# Mutations at a nanobody interface with a Moraxella peroxiredoxin

The surface covered by the starting nanobody on its target, a thioredoxin-dependent peroxiredoxin from Moraxella, consisted mainly of an extended N-terminal loop and a neighbouring helix. Together they presented an aromatic patch bordered by charged side chains and exposed backbone. All structures and outcomes were computed rather than measured, with each effect derived by comparing predicted interfaces.

Target sequence: MLQNSNETIVLPSFELTMVAADTQEATSVQLNQLLNQSHQGLILYFYPKDNTQGCSIQAMDFSHHKAKLESLGFYILGVSRDGIKSHQNFINKKALSIDLISDTDEKLCQYYDVIKEKKMYGKTHLGVVRSTFVYNKNGEMIGSFRDVKAKEHVDKILDFIENQAH

Starting nanobody: QLQLVESGGGLVQPGGSLRLSCEASGFTLSDSLTAWYRQAPGKQRELVAFIAKGGKTGYADSVKGRFTISRDNAKNTVYLQMNSLRPEDTAIYYCAKQVIDSGSNLRLYWGKGTPVTVSS

Folding the sequences together gives this model.
């Protein structure tokens, strides 16, 4: 079940490393600059790790729906703690069309509070919890979805965005 | 009751330094993220720096290398050391703390702000 947590997190102005899907070049960006280039807003989603099954499903689903989301005016950006080379490989292997942020120092993940304790085989470890945040063109957070499932998530984000136009 | 009280703002010349303090009462700052934001006239409020509960920090690109955020758990206080100040640093500076509201939503609890003016 997709639950909007109704949170208000101010869009940060960190210098971030982004791998562009079309060129596979790494560049330095700020989220507010990317938002200003959009017509209606920004979809910022966090995932645990490149080239794992759930993360691949989600990234491919966003890539498949990219044209529709961009027609609604939303720029899509994925975030994980993987490095530049990992993102380049992920984009190439899965034919992704979405741009990816390399958050190796975890500053973006920590700011959005998406790193949580997870239990696996009776042991506790820290990991990125799959989350999606949506900002409007004014930089206001309009959607906050934490601990989401990869399957069908993009369809639910599309429904959410279409209902927000009212 | 719950309060965040900022102090240390004022008028300073370019190249100068200020140390802002954010003292909390009614909650513990070290249990979640605390951050400094600023808002200049006619501009949106922007993140300046944060310190997460585990001690990791992050800085806006415009202040990196000049500002340092730190936390003193014994005093329940977060600091922002601002060095090499520039006129563009002029703003009201706000302390904010992540809290969980009654609906289990992560929100920012805001202080009232402390003004900083950098002018010759």
């Amino acid at each position: 079940m997709l639950q909007n947590s109704n949170e208000t997190i101010v869009l940060p102005s960190f210098e971030l490393t982004m791998v562009a899907a079309d060129t596979q070049e790494a560049t330095s960006v700020q989220l507010n600059q990317l938002l200003n280039q959009s017509h209606q807003g920004l979809i910022l989603y966090f995932y645990p790790k490149d080239n794992t099954q759930g993360c691949s499903i989600q990234a491919m689903d966003f890539s498949h729906h990219k044209a529709k989301l961009e027609s609604l005016g939303f720029y899509i950006l994925g975030v994980s703690r993987d490095g530049i080379k990992s993102h380049q490989n992920f984009i190439n292997k899965k034919a992704l069309s979405i741009d990816l942020i390399s958050d190796t120092d975890e500053k973006l993940c920590q700011y959005y509070d998406v790193i949580k304790e997870k239990k696996m085989y009776g042991k506790t470890h820290l990991g990125v919890v799959r989350s999606t945040f949506v900002y409007n063109k004014n930089g206001e957070m309009i959607g906050s979805f934490r601990d989401v499932k990869a399957k069908e998530h993009v369809d639910k984000i599309l429904d959410f965005i279409e209902n927000q136009a009212h | 009751q719950l309060q965040l009280v900022e102090s240390g703002g004022g008028l300073v010349q370019p190249g100068g330094s200020l140390r802002l303090s954010c003292e909390a009462s009614g909650f513990t700052l070290s249990d979640s993220l605390t951050a400094w934001y600023r808002q200049a006239p006619g501009k949106q409020r922007e993140l300046v720096a944060f310190i997460a509960k585990g001690g990791k920090t992050g800085y806006a690109d415009s202040v990196k290398g000049r500002f340092t955020i730190s936390r003193d758990n014994a005093k329940n206080t977060v600091y922002l050391q601002m060095n090499s100040l520039r006129p563009e640093d002029t703003a009201i500076y706000y302390c904010a703390k992540q809290v969980i509201d009654s609906g289990s939503n992560l929100r920012l609890y805001w202080g009232k702000g402390t003004p900083v003016t950098v002018s010759s």

Numbering is sequential along each chain, and residues belong to the binder unless assigned to the target. Initially, Leu33, Leu47 and Phe50 covered the patch formed by target Phe14 and Tyr111, while CDR3 ran beside the target's N-terminal loop. Each trial was built on and compared with the reference, the best design up to that point.

## Phe50Ile/Lys56Asn/Asn105Gln

Carrying Phe50Ile/Lys56Asn/Asn105Gln, the nanobody was predicted to bind far less readily. In CDR2, Phe50 had rested against target Phe14, Lys107, Gln110 and Tyr111, and Lys56 had formed a salt bridge with target Glu106. Asn105, in CDR3, had touched target Ser5. The variant could not be placed reliably, perhaps through loss of the ring or the charge, and the starting design remained the reference.

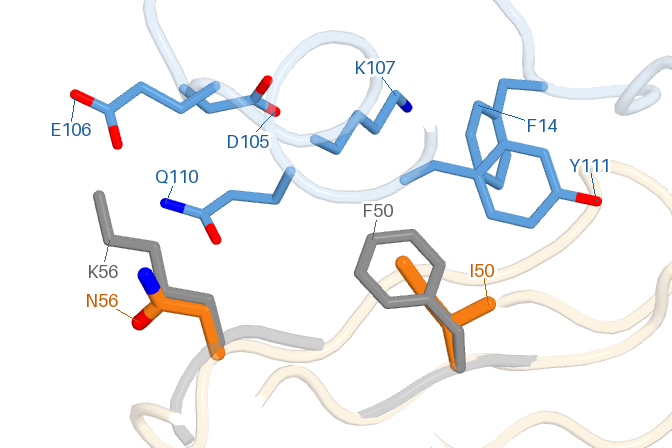
Phe50Ile and Lys56Asn are overlaid on the reference pose near target Phe14, Glu106 and Tyr111, with old side chains gray, new ones orange and target residues blue. Each close-up shows one of several predicted models, with close polar atoms joined by dashes; a bond that most other predictions lack is treated as absent in the text.

## Leu33Arg/Lys56Ser/Gly58Glu

Where Leu33Arg/Lys56Ser/Gly58Glu was made, predicted affinity fell steeply. Leu33, in CDR1, had lain against target Tyr111, and Gly58, in CDR2, had grazed target Phe14. No dependable binding mode emerged. Introducing charges beside these rings may have been costly, as may removing the Lys56 salt bridge.

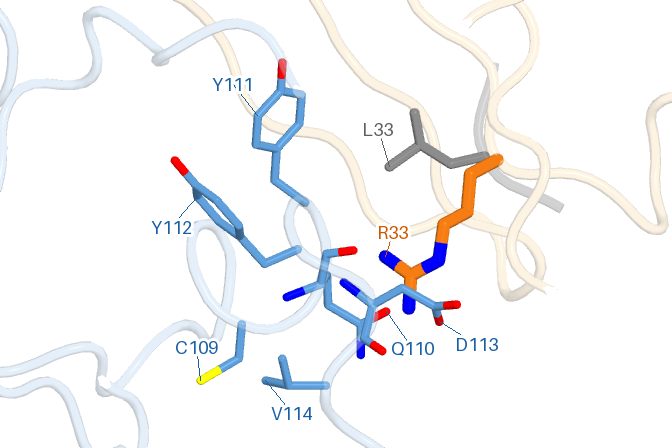
Leu33Arg is overlaid on the reference pose beside target Gln110, Tyr111 and Asp113.

## Phe50Ser/Gly58Asn/Tyr59Phe

When Phe50Ser/Gly58Asn/Tyr59Phe was introduced, modelled binding went down sharply. Gly58 and Tyr59 had only brushed target Phe14, whereas Phe50 had been central to the patch. A small, polar serine would probably leave that surface poorly covered, but the variant's placement was uncertain and the mutations could not be judged separately.

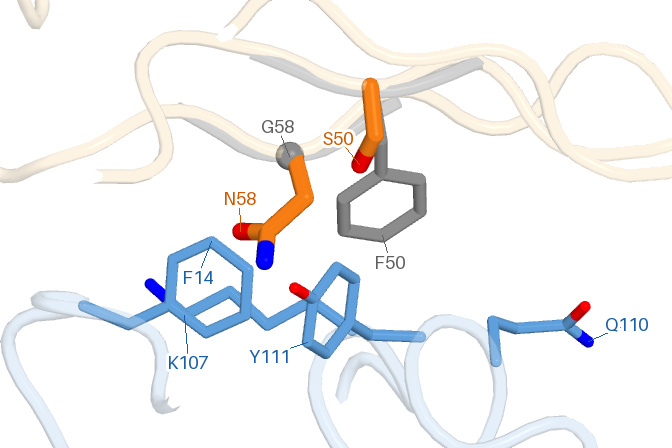
Phe50Ser and Gly58Asn are overlaid on the reference pose near target Phe14, Lys107 and Tyr111.

## Lys56Phe/Gln98Arg/Arg107Tyr

With Lys56Phe/Gln98Arg/Arg107Tyr in place, predicted engagement of the target was far worse than for the reference. Besides removing the Lys56 charge, the trial altered CDR3 residues that had hydrogen-bonded to the target backbone, Gln98 at target Tyr111 and Arg107 at target Asn6. No reliable complex was available to show which change mattered.

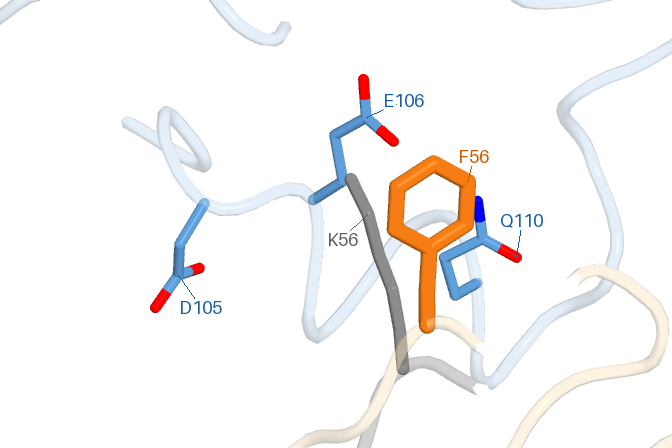
Lys56Phe is shown beside target Asp105, Glu106 and Gln110.

## Phe50Tyr/Asn105Ser/Arg107His

Bearing Phe50Tyr/Asn105Ser/Arg107His, the nanobody was expected to bind much less readily. Tyrosine added a hydroxyl to the ring on the aromatic patch, while the other mutations shortened residues that had met target Ser5 and Asn6. Either region could have accounted for the poorly defined complex.

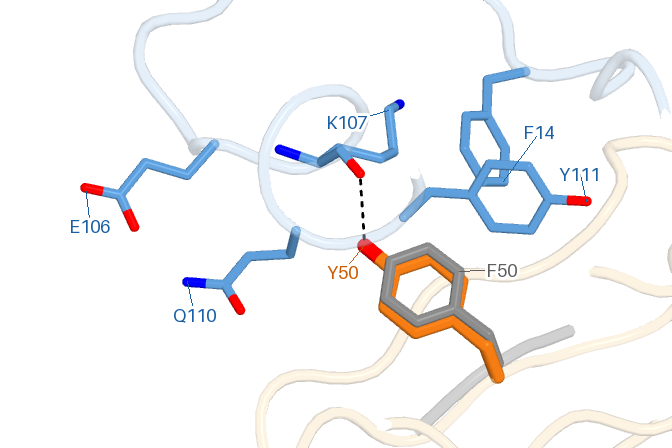
Phe50Tyr is shown among target Phe14, Lys107, Gln110 and Tyr111.

## Leu33Ile/Ala52Val/Arg107Tyr

Where Leu33Ile/Ala52Val/Arg107Tyr was made, computed affinity dropped markedly, and no credible pose remained. Leu33 had contacted target Tyr111, and Ala52, in CDR2, target Gln110. Side chains branched close to the backbone may have fitted this helix badly, although replacing Arg107 was another possible cause.

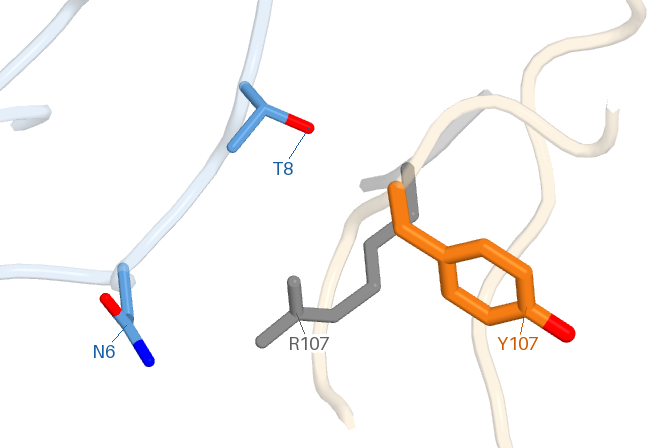
Arg107Tyr is overlaid on the reference pose near target Asn6 and Thr8.

## Gln98Arg

When Gln98Arg was made alone, predicted binding went down. Arginine kept the hydrogen bond to the backbone of target Tyr111, and framework Asp61 gained one to the backbone of target Glu15. The contacts therefore did not explain the decline, though a longer, charged side chain may have been harder to accommodate.

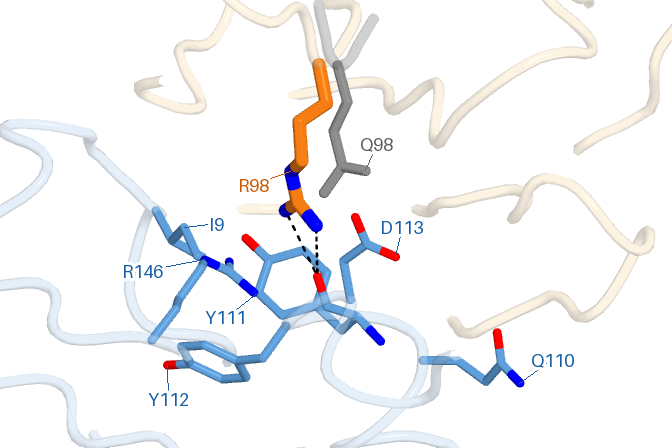
Gln98Arg is shown with target Ile9, Tyr111, Asp113 and Arg146.

## Arg107Tyr

With only Arg107Tyr in place, the target was predicted to be engaged far worse than by the reference. Arginine had hydrogen-bonded to the backbone of target Asn6, whereas the tyrosine variant had no trustworthy placement. This mutation could thus have sufficed to impair the earlier combinations containing it.

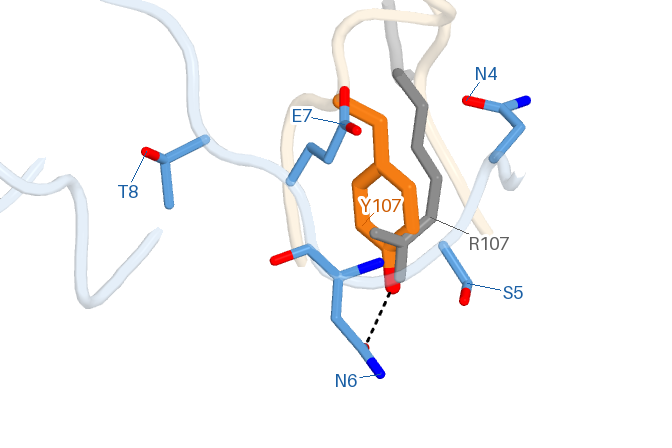
Arg107Tyr is shown along the target segment from Asn4 to Thr8.

## Arg107Gly

Carrying Arg107Gly, the nanobody was predicted to bind far less readily. Glycine removed the side chain beside target Asn6, and the complex again became uncertain. Since both a large ring and the smallest residue fared badly, loss of arginine's reach and hydrogen bonding seemed a likelier explanation than crowding.

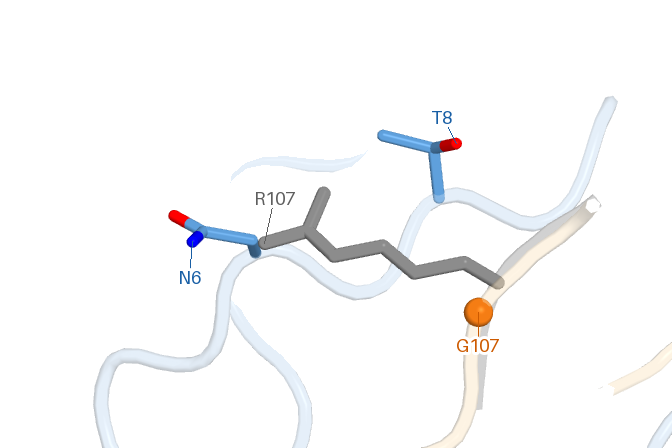
Arg107Gly is overlaid on the reference pose near target Asn6 and Thr8.

## Gly58Ile/Leu106His/Leu108His

Where Gly58Ile/Leu106His/Leu108His was made, modelled affinity fell substantially. In CDR3, Leu106 had lain against target Glu7 and Asp113, its backbone hydrogen-bonding to the former, and Leu108 had skimmed target Thr8 and Val10. The more polar histidines, or added bulk near target Phe14, might explain why no convincing pose emerged.

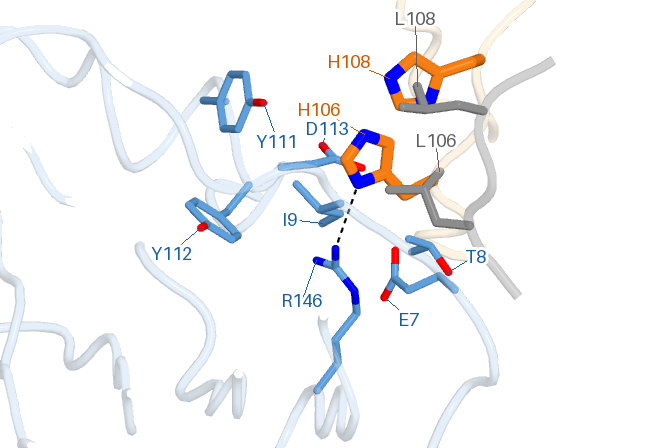
Leu106His and Leu108His are shown near target Glu7, Thr8, Ile9 and Asp113.

## Asn105Asp/Leu106Lys/Arg107Leu

When Asn105Asp/Leu106Lys/Arg107Leu was introduced, predicted binding went down steeply. These mutations redistributed charge along the CDR3 stretch that had followed target Ser5 to Glu7, leaving its new contacts unresolved. The result was consistent with a need for Arg107, without isolating it.

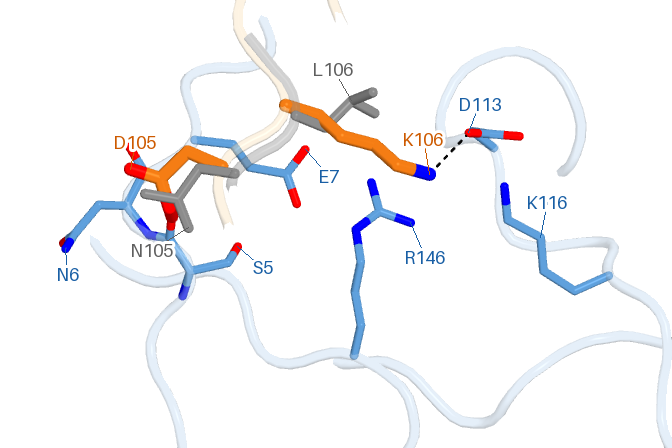
Asn105Asp and Leu106Lys are shown near target Ser5, Glu7 and Asp113.

## Asn105Leu

With Asn105Leu in place, the target was predicted to be engaged better than by the reference, which was still the starting design. Asparagine had touched target Ser5, but the pose shifted and leucine settled against target Met141, Ile142 and Gly143, a largely nonpolar stretch that plausibly suited it. Leu106 gained contacts with target Tyr112 and Met141, and the Leu47 backbone hydrogen-bonded to target Ser13, while Ala52 left target Gln110. This variant became the reference.

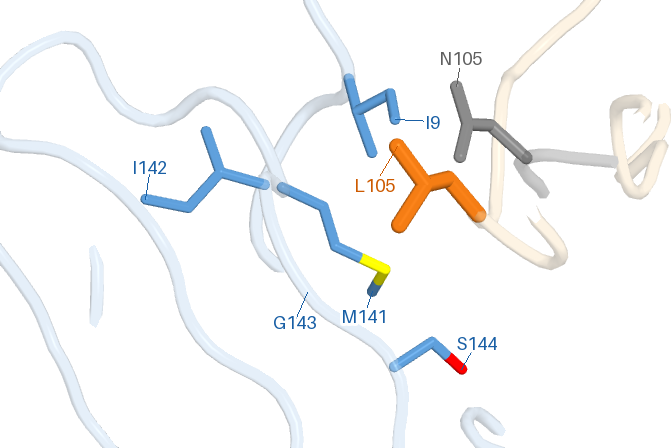
Asn105Leu is shown near target Met141, Ile142 and Gly143, with the previous binder overlaid on the new pose.

## Phe50Tyr

Given Phe50Tyr, the nanobody was expected to bind much less readily, and the mutation was not retained. Phe50 had contacted target Phe14, Lys107 and Gln110 in the new reference, but the tyrosine variant could not be positioned with confidence. A single added hydroxyl was enough, suggesting that the site lacked room or a hydrogen-bonding partner for it.

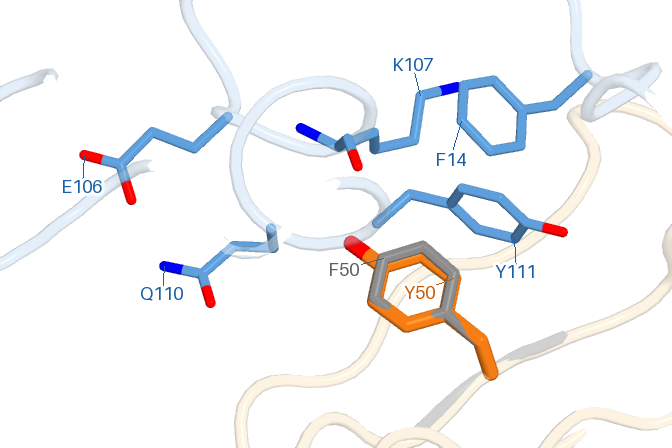
Phe50Tyr is overlaid on the reference pose among target Phe14, Lys107, Gln110 and Tyr111.

## Arg107Asn

Where Arg107Asn was made, predicted affinity dropped sharply, leaving the reference unchanged. Arg107 had rested on target Ile9 in the shifted pose, and its replacement gave no reliable complex. Polarity alone was apparently insufficient, perhaps because asparagine lacked arginine's length and charge.

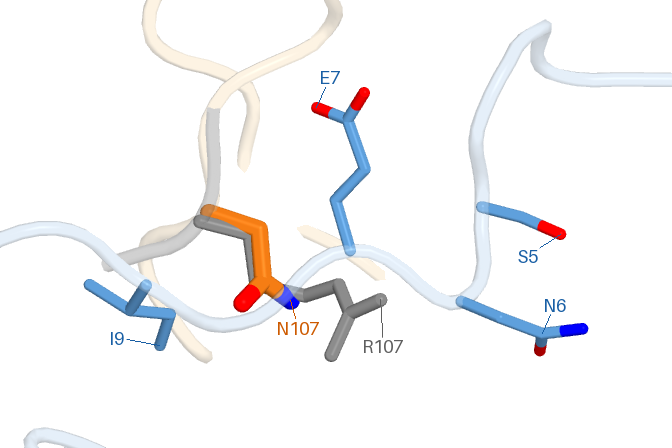
Arg107Asn is overlaid on the reference pose near target Ser5, Asn6, Glu7 and Ile9.

## Ile100Tyr

When Ile100Tyr was made, computed binding went up. Ile100, in CDR3, had made no consistent contact, whereas tyrosine lay against target Asp113 and hydrogen-bonded to it. Its reach and hydroxyl probably suited this charged border.

Elsewhere, Ala52 regained target Gln110, Lys56 met target Asp105 and Leu106 met target Arg146. The Lys56 salt bridge, the Leu47 bond to target Ser13 and the Phe50 contact with target Gln110 were lost. Ile100Tyr joined Asn105Leu in the reference.

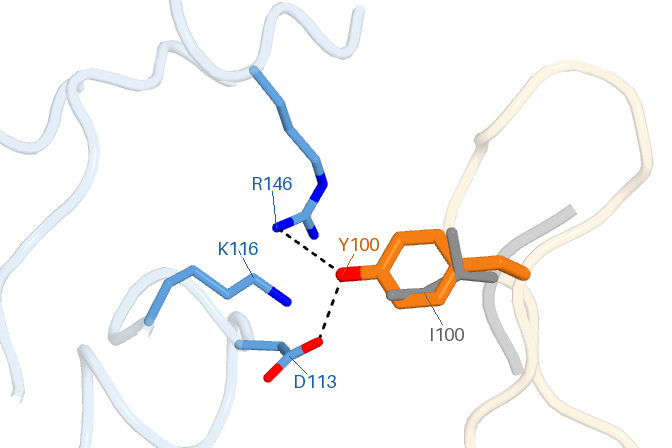
Ile100Tyr is shown near target Asp113, Lys116 and Arg146, with the previous binder overlaid on the new pose.

## Lys56Phe/Ser104Gly/Leu108Asn

With Lys56Phe/Ser104Gly/Leu108Asn in place, predicted engagement was better than for the reference. Lys56 had touched target Asp105 and Gln110, hydrogen-bonding to the backbone of the former. Phenylalanine gave up that bond but spread across target Asp105, Glu106, Lys107 and Gln110, whose side-chain carbons can support a ring despite their polar ends.

In CDR3, Ser104 had lacked a steady partner, and glycine only grazed target Arg146. Position 108 exchanged packing against target Ile9 for a backbone-to-backbone hydrogen bond with target Glu7, possibly reflecting an adjustment of the loop. Phe50 recovered target Gln110 as Ala52 lost it. All three mutations were kept, although none could be credited individually.

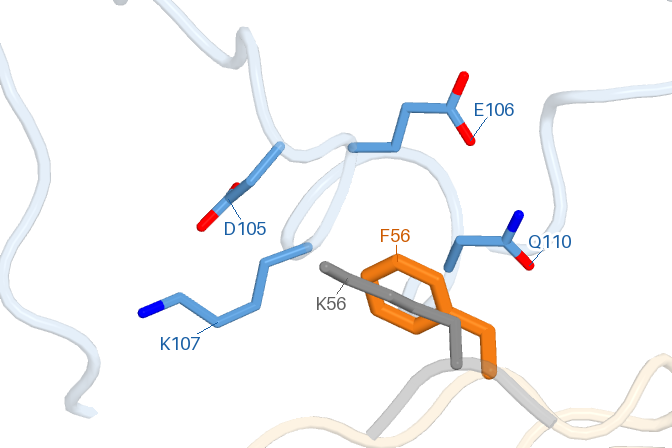
Lys56Phe is shown against target Asp105, Glu106, Lys107 and Gln110.

## The resulting design and the target's preferences

The best design carried Lys56Phe/Ile100Tyr/Ser104Gly/Asn105Leu/Leu108Asn. It was predicted to bind far better than the starting nanobody, through a confidently modelled interface.

Final nanobody: QLQLVESGGGLVQPGGSLRLSCEASGFTLSDSLTAWYRQAPGKQRELVAFIAKGGFTGYADSVKGRFTISRDNAKNTVYLQMNSLRPEDTAIYYCAKQVYDSGGLLRNYWGKGTPVTVSS

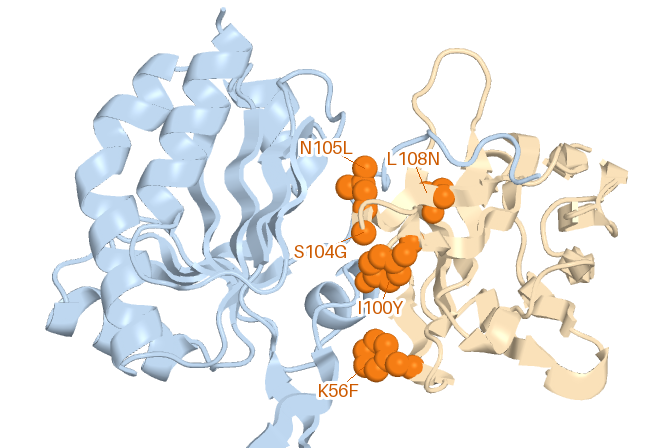
The whole final complex is shown with the target pale blue, the binder pale orange and side chains differing from the start as orange spheres.

The predictions favored a nonpolar core over target Phe14 and Tyr111, supplied by Leu33, Leu47 and Phe50, with hydrogen bonds to target Tyr111 from Tyr37 and Gln98. Position 50 preferred phenylalanine even to tyrosine, and position 98 preferred glutamine to arginine. Leu33 was changed only in combinations, and Tyr37 and Leu47 were never varied, so their roles were inferred mainly from contacts.

Along the target's N-terminal loop, the predictions favored arginine at position 107, which in the final model touched target Ser5 and bonded to the backbone of target Asn6. Target Glu7 was held by the Asn108 backbone and by framework Arg45 and Trp110.

Around these anchors, single mutations supported tyrosine at position 100, ultimately hydrogen-bonded to target Asp113, Lys116 and Arg146, and leucine at position 105, although its nonpolar contacts were no longer evident in the final model. Phe56, Gly104 and Asn108 were supported only as a group. Overall, the predictions favored extending contacts at the edges while avoiding replacement of Phe50 or Arg107 and, less certainly, new charges beside the aromatic patch.